# Designing a minibinder against archaeal ribosomal protein eL18

The target is eL18, a protein of the large ribosomal subunit in Archaea. The binder is a helical miniprotein of 89 residues.

Target sequence: MARKKRVNQALYDASIKLRILGKKGGGKIWTVLADMLLLPKRRRVCVNVLKINRETSPGETVAVAGKVLGNGSIDHPVTVSAYSFSSAARRKILDAGGRCISLEELAKENPKGSNIRVIR

Starting binder: SEERILTLRDLFILMKRDIRNIEDRMTPAQRRRARRLMRRIERAQRIFERRVDRITDPAALDRFLSRMEDEGVDLLQDLEALQDAVDAN

Co-folded model of the target and the binder:
């Protein structure tokens, strides 16, 4: 009867919510992000603000199916959506005029996933 | 479709768990609201589990799953609103 898998319940729950919230838009991006959240620990996404700065222009929206870390700098406003943010990452993104939101919040705002850059 | 079925099944489970996890912090009015929401979730779950394995026509299954997903979104959003209200106490 029982499935005895070691699963981070919070990550699994986030993946379920993301699939459901994104369904209206035909949801391929949300399914992709949900699958990425469930990658094995060694393949999980971690992205530093340096990479976000390098790969975006002011006013863009990015999605990270994992953690955003604070190494480097960011010098323009970006809406960053992620599973989690380090305190340094959050501060740097906000100081640059950007926004930090959860993947669930972004899926509610933009179910189609239009004009979202996925960074990994 | 197997992925959609598993997603819906686990959505109903997580929503019921999340309501239970905040019951201690609810006002009486919020508790009444939570009971109404729980009944809606349980009804949807019952309909889902009774029908999902009996629908053999792929188009009919797709329409059924789409209806259940639409209701799942509404229920999840209502749960999130309840959580926000409880957090604001």
């Amino acid at each position: 009867m029982a499935r005895k898998k070691r699963v981070n319940q919070a990550l699994y729950d986030a993946s379920i919510k993301l699939r459901i919230l994104g369904k209206k838009g035909g949801g391929k991006i949300w399914t992709v992000l949900a699958d990425m959240l469930l990658l094995p620990k060694r393949r999980r996404v971690c992205v530093n603000v340096l990479k976000i700065n390098r790969e975006t222009s002011p006013g863009e929206t990015v999605a990270v199916a994992g953690k955003v870390l604070g190494n480097g700098s960011i010098d323009h406003p970006v809406t960053v959506s992620a599973y989690s943010f380090s305190s340094a990452a959050r501060r740097k993104i906000l100081d640059a005029g950007g926004r930090c939101i959860s993947l669930e919040e972004l899926a509610k705002e933009n179910p189609k996933g239009s004009n979202i850059r996925v960074i990994r | 479709s197997e992925e959609r079925i598993l997603t819906l099944r686990d959505l109903f489970i997580l929503m019921k768990r999340d309501i239970r996890n905040i019951e201690d912090r609810m006002t009486p009015a919020q508790r009444r609201r939570a009971r109404r929401l729980m009944r809606r979730i349980e009804r949807a779950q019952r309909i889902f589990e009774r029908r999902v394995d009996r629908i053999t026509d792929p188009a009919a299954l797709d329409r059924f799953l789409s209806r259940m997903e639409d209701e799942g979104v509404d229920l999840l959003q209502d749960l999130e609103a309840l959580q926000d209200a409880v957090d604001a106490n």

The site is mostly one target helix, with Y12, I16, I20 and L21 set among charged D13, K17, R19, K23 and K24. Target E104 and K108 lie alongside it. The binder meets this surface with helices 1 and 3. All structures and binding effects here are computed, and none is measured.

## 1. L6R and Q77I

The predicted outcome for L6R and Q77I, compared with the starting binder, is a gain. Binder L6 has no steady contact, while arginine just reaches target Y12. Isoleucine at 77 gives up glutamine's faint touch on target K108. These small shifts don't explain the gain. Both edits carry forward into the running best.

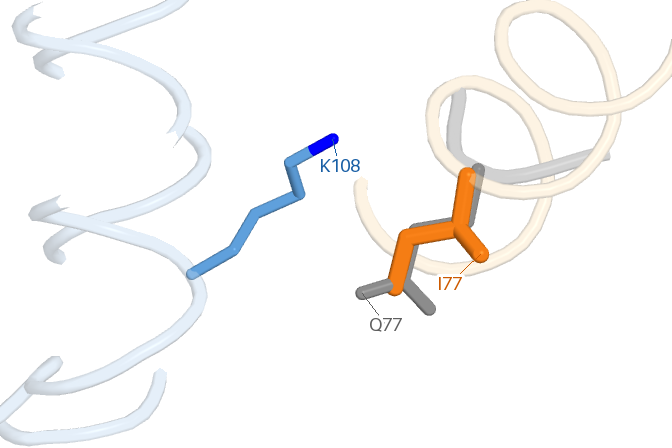
Q77I near target K108, with the old side chain in gray, the new one in orange and target residues in blue. These views use one predicted model apiece and draw its polar contacts as dashes; a bond that most other predictions lack is treated as absent in the text.

## 2. D10F and L14K

D10F with L14K is predicted to fall far short of the running best. Binder D10 hydrogen-bonds to target Y12 and rests against Y12 and I16, while L14 lies against D13, I16 and K17. The variant has no reliable pose. Phenylalanine cannot keep that hydrogen bond, and lysine may be repelled by K17.

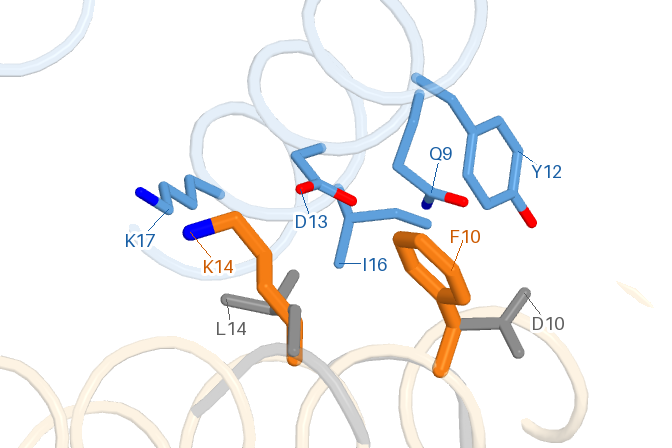
L14K and D10F overlaid on the earlier pose, by target Y12, D13, I16 and K17.

## 3. L76I and E80N

With L76I and E80N in place, the binder is expected to bind worse. Isoleucine keeps leucine's contact with target L21 but trades K17 for I20. Asparagine escapes the like charge of target E104, yet loses the salt bridge to K108 and only grazes both. Either change could be the cost.

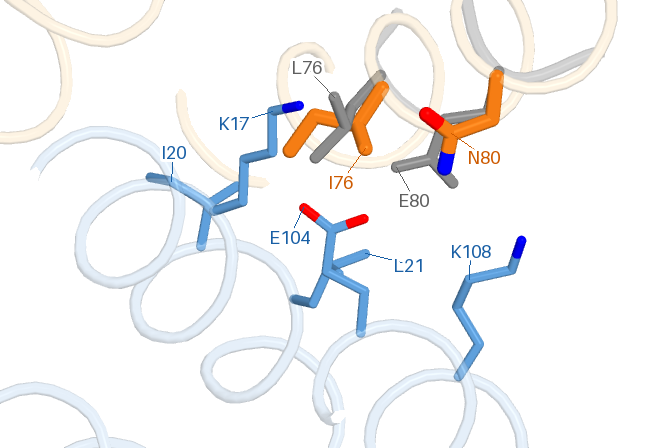
L76I and E80N with target K17, I20, L21, E104 and K108.

## 4. R17L and E69Y

The computed outcome for R17L and E69Y is a large loss against the running best. No dependable pose emerges. Leucine cannot replace binder R17's salt bridge to target D13, and tyrosine removes an acid resting against target K23. Charge matching may matter at either spot.

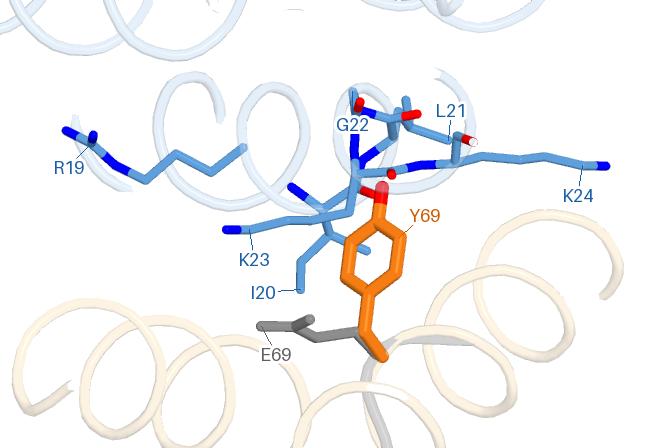
E69Y overlaid on the earlier pose, near target R19, I20, K23 and K24.

## 5. R4E and E80H

R4E with E80H badly underperforms the running best in the prediction. Reversing the charge at binder position 4 looks helpful, since R4 sits near target K23. But histidine gives up E80's salt bridge to target K108, and the model cannot place this variant with confidence.

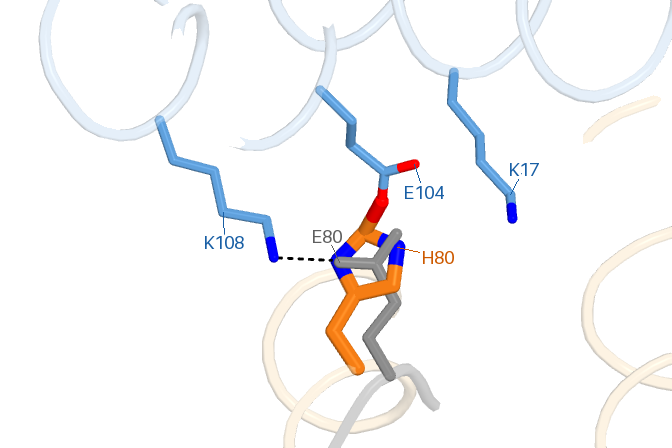
E80H beside target K17, E104 and K108.

## 6. L76W and E80Q

Carrying L76W and E80Q, the binder is predicted to bind far worse. Tryptophan may be too bulky where leucine fits against target K17 and L21, and neutral glutamine cannot form the salt bridge to K108. Without a trustworthy pose, both explanations are inferences.

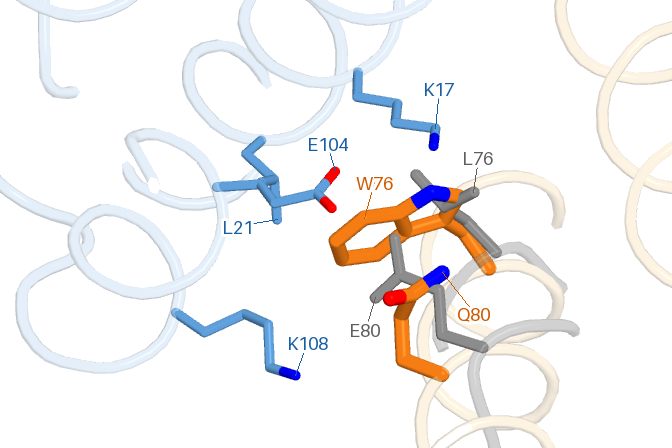
L76W and E80Q with target K17, L21, E104 and K108.

## 7. L14K and L76G

For L14K and L76G, the modelled result is a heavy loss. The docking becomes uncertain as both leucines flanking target K17 go. Lysine brings a like charge, while glycine offers no side chain for packing and tends to destabilize helices.

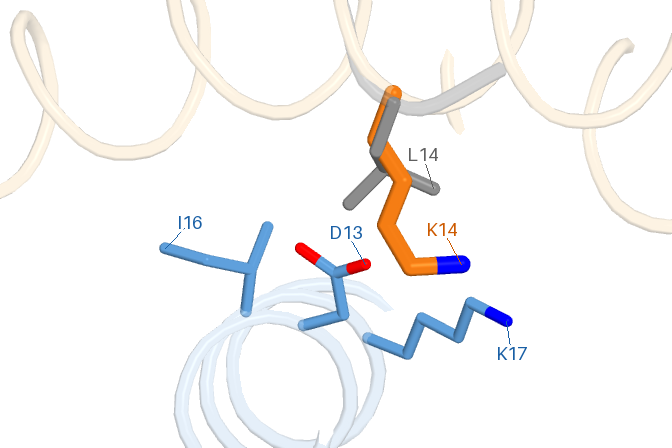
L14K overlaid on the earlier pose, by target D13, I16 and K17.

## 8. T7Y and V73D

T7Y with V73D is computed to trail the running best by a wide margin. Binder T7 nestles against target I16, R19 and I20, and V73 also touches I20. No convincing pose remains. A large ring and a carboxylate are plausibly poor neighbours for this hydrophobic patch.

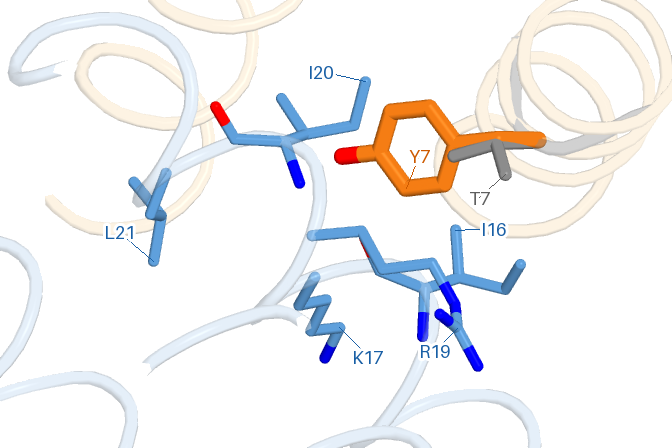
T7Y overlaid on the earlier pose, near target I16, R19 and I20.

## 9. R4K and L76R

With R4K and L76R, expected binding is much weaker. The binder docks differently: position 4 moves from near target K23 to graze Y12, and position 76 exchanges K17 and L21 for I20. An arginine beside target K17 may make the original arrangement unfavorable.

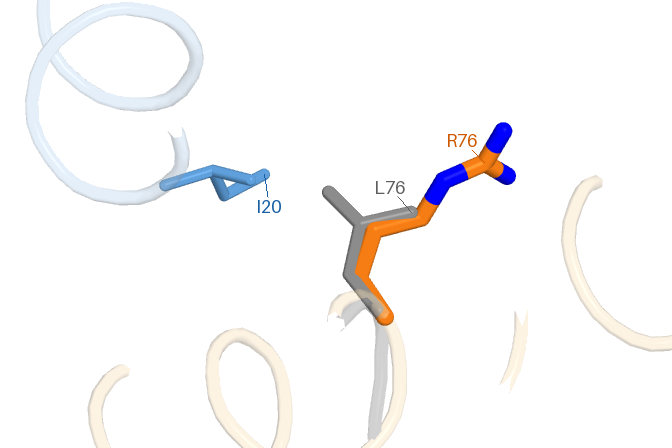
L76R by target I20, with the old binder overlaid on the new pose.

## 10. R4A, E69R, V73I and L76K

The predicted result of R4A, E69R, V73I and L76K is a large loss. In a changed pose, binder A4 meets target Y12, I73 meets R19 and I20, and K76 meets I20. Binder R69 lands on target I16 and R19, close to the latter's positive charge. New basic residues on helix 3 probably suit this lysine-rich stretch poorly.

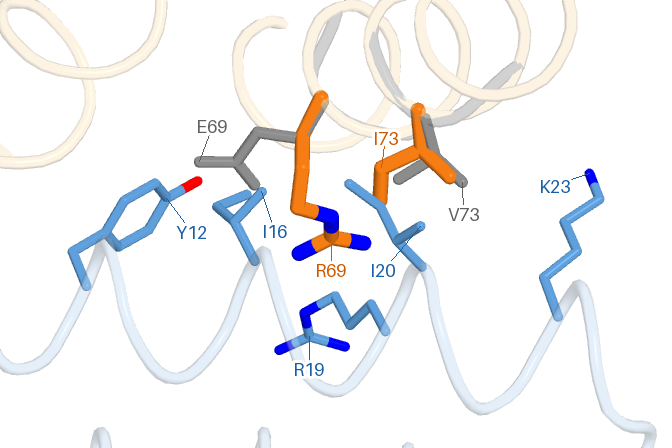
E69R and V73I near target I16, R19, I20 and K23, with the old binder overlaid on the new pose.

## 11. V73A and D84S

V73A with D84S is predicted to outperform the running best. Position 73 shifts from target I20 to K24, while 84 has no steady contact before or after. Binder D74 gains a salt bridge to K24, I77 settles against L21, and E80 is no longer close to E104. The smaller alanine may let helix 3 reseat, though its effect isn't isolated. Both edits are kept.

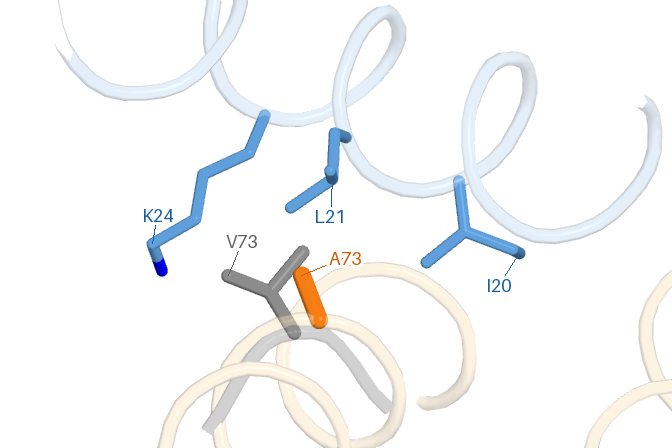
V73A with target I20, L21 and K24.

## 12. E3P, L8P, E69R and E80Y

With E3P, L8P, E69R and E80Y, the binder is expected to bind far worse. No reliable pose is found. Prolines may disrupt helix 1, the salt bridges from binder E3 to target R19 and from E80 to K108 lose their acids, and position 69 turns positive beside target K23.

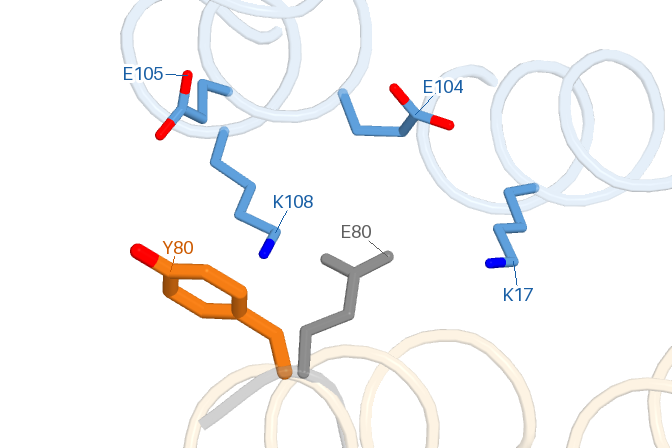
E80Y overlaid on the earlier pose, near target K17, E104, E105 and K108.

## 13. E42R and Q83E

The computed outcome for E42R and Q83E is a steep loss. Neither original residue contacts the target steadily, nor does the new R42 on helix 2. Binder E83 forms a salt bridge with target K23, but in a different pose. A new salt bridge need not mean a better interface, and the contacts leave this loss unexplained.

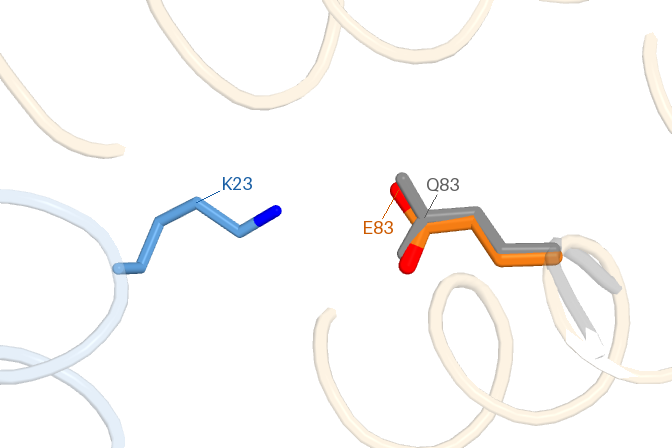
Q83E by target K23, with the old binder overlaid on the new pose.

## 14. T7I, I77R, D78A and E80S

Together, T7I, I77R, D78A and E80S beat the running best in the prediction. Isoleucine keeps threonine's contacts with target I16, R19 and I20, offering a more hydrophobic surface. Binder R77 still lies against L21 and adds a hydrogen bond to the backbone of K108. S80 replaces the K108 salt bridge with a hydrogen bond and packing, so an acid there isn't essential. Position 78 stays out of contact.

Elsewhere, binder E69 gains a salt bridge to target K23 and L76 reaches I20. The E3 bridge to R19 goes, as do the contacts of D10 with I16 and A73 with K24. All four edits carry forward, with no way to divide the credit.

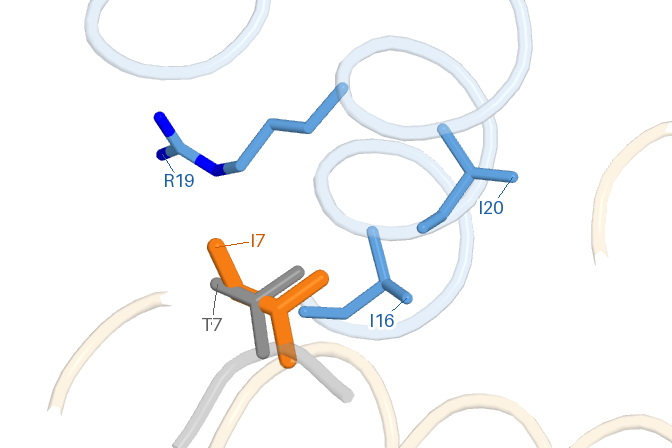
T7I with target I16, R19 and I20.

## 15. I7L and L14F

With I7L and L14F, modelled binding is far worse. The pose becomes unreliable even though both positions stay hydrophobic. Shape probably matters: leucine branches differently against target I16, R19 and I20, and phenylalanine may crowd D13, I16 and K17.

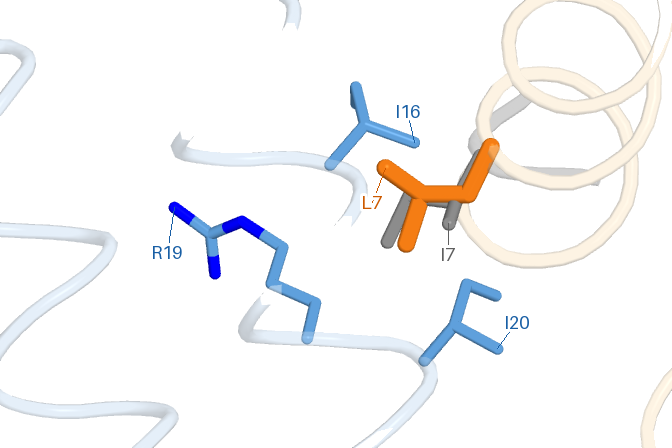
I7L with target I16, R19 and I20.

## 16. E3N and D10L

The predicted outcome for E3N and D10L is a loss. Position 3 gives up a faint contact with target R19. Leucine at 10 touches both Y12 and I16 but lacks aspartate's hydrogen bond to Y12, which suggests that extra packing may not replace that bond.

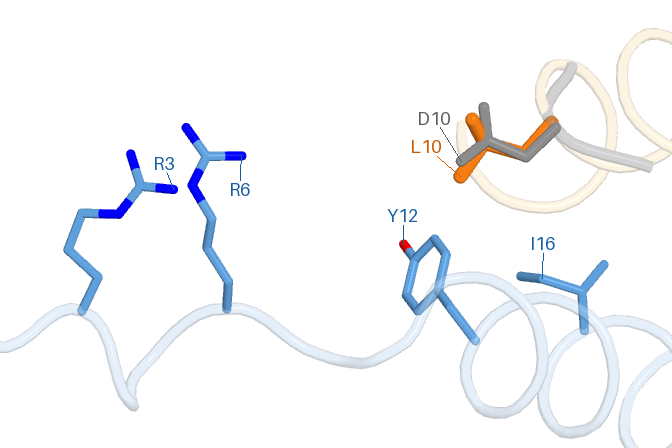
D10L among target R3, R6, Y12 and I16.

## 17. L11Y and R77W

L11Y with R77W is expected to lag far behind the running best. The variant has no dependable pose. Tyrosine may overfill leucine's place against target I16 and I20, while tryptophan is unlikely to mimic arginine's reach past L21 to the K108 backbone.

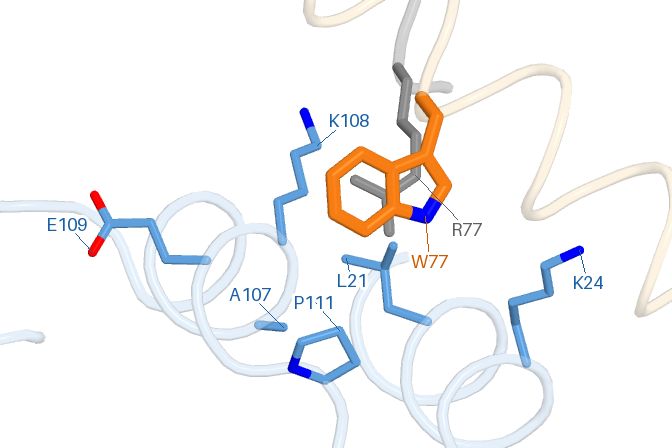
R77W near target L21, K24, K108 and P111.

## 18. R6M and S80R

With R6M and S80R, the binder is predicted to bind worse. Binder R6 hydrogen-bonds to target Y12 in the running best, whereas methionine makes no steady contact. Arginine at 80 finds a salt bridge with target E105 but abandons serine's hold on K108. The new bridge apparently doesn't cover the losses.

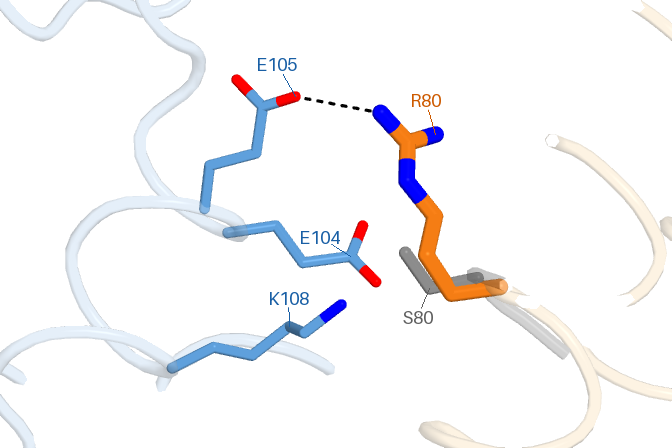
S80R with target E104, E105 and K108.

## 19. E2D, I7P, L14M and A73T

For E2D, I7P, L14M and A73T, the computed result is a large loss. The binder docks differently, with P7 at target D35, M14 at Y12 and T73 at R19. Position 2 stays out of contact. Proline may distort helix 1 just where isoleucine covered target I16 and I20.

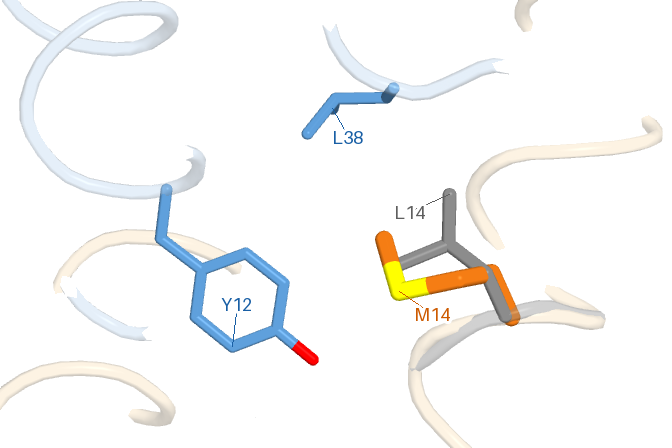
L14M by target Y12 and L38, with the old binder overlaid on the new pose.

## The best design and what the target wants

Design 14 is the best overall, with a confidently modelled interface and far better predicted binding than the start. It carries L6R, T7I, V73A, Q77R, D78A, E80S and D84S.

Final binder: SEERIRILRDLFILMKRDIRNIEDRMTPAQRRRARRLMRRIERAQRIFERRVDRITDPAALDRFLSRMEDEGADLLRALSALQSAVDAN

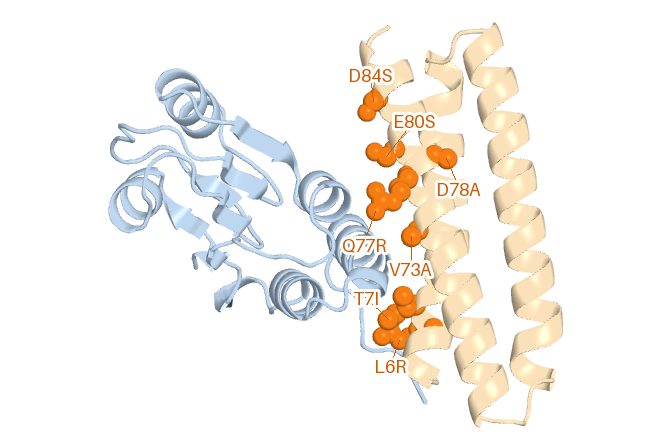
The final complex, with the target in pale blue, the binder in pale orange and side chains that differ from the start as orange spheres.

The predictions favor a snug aliphatic core, with binder I7, L11, L14 and L76 covering target I16, K17, I20 and L21, and a small alanine at 73. Every design replacing L11, L14 or L76 fares worse, though always with other edits alongside.

Around that core, they favor matched polar partners. Binder R6 and D10 hydrogen-bond to target Y12, and binder R17 pairs with target D13. The binder's acids D18, E69 and D70 pair with target K17, K23 and K24, respectively. A long arginine at 77 and a small serine at 80 hydrogen-bond to target K108.

Since edits come in groups, the warnings are inferences too. The predictions argue against aromatics in the core, prolines in helix 1, positive charges at binder positions 14, 69 and 76, and giving up the hydrogen bonds to target Y12.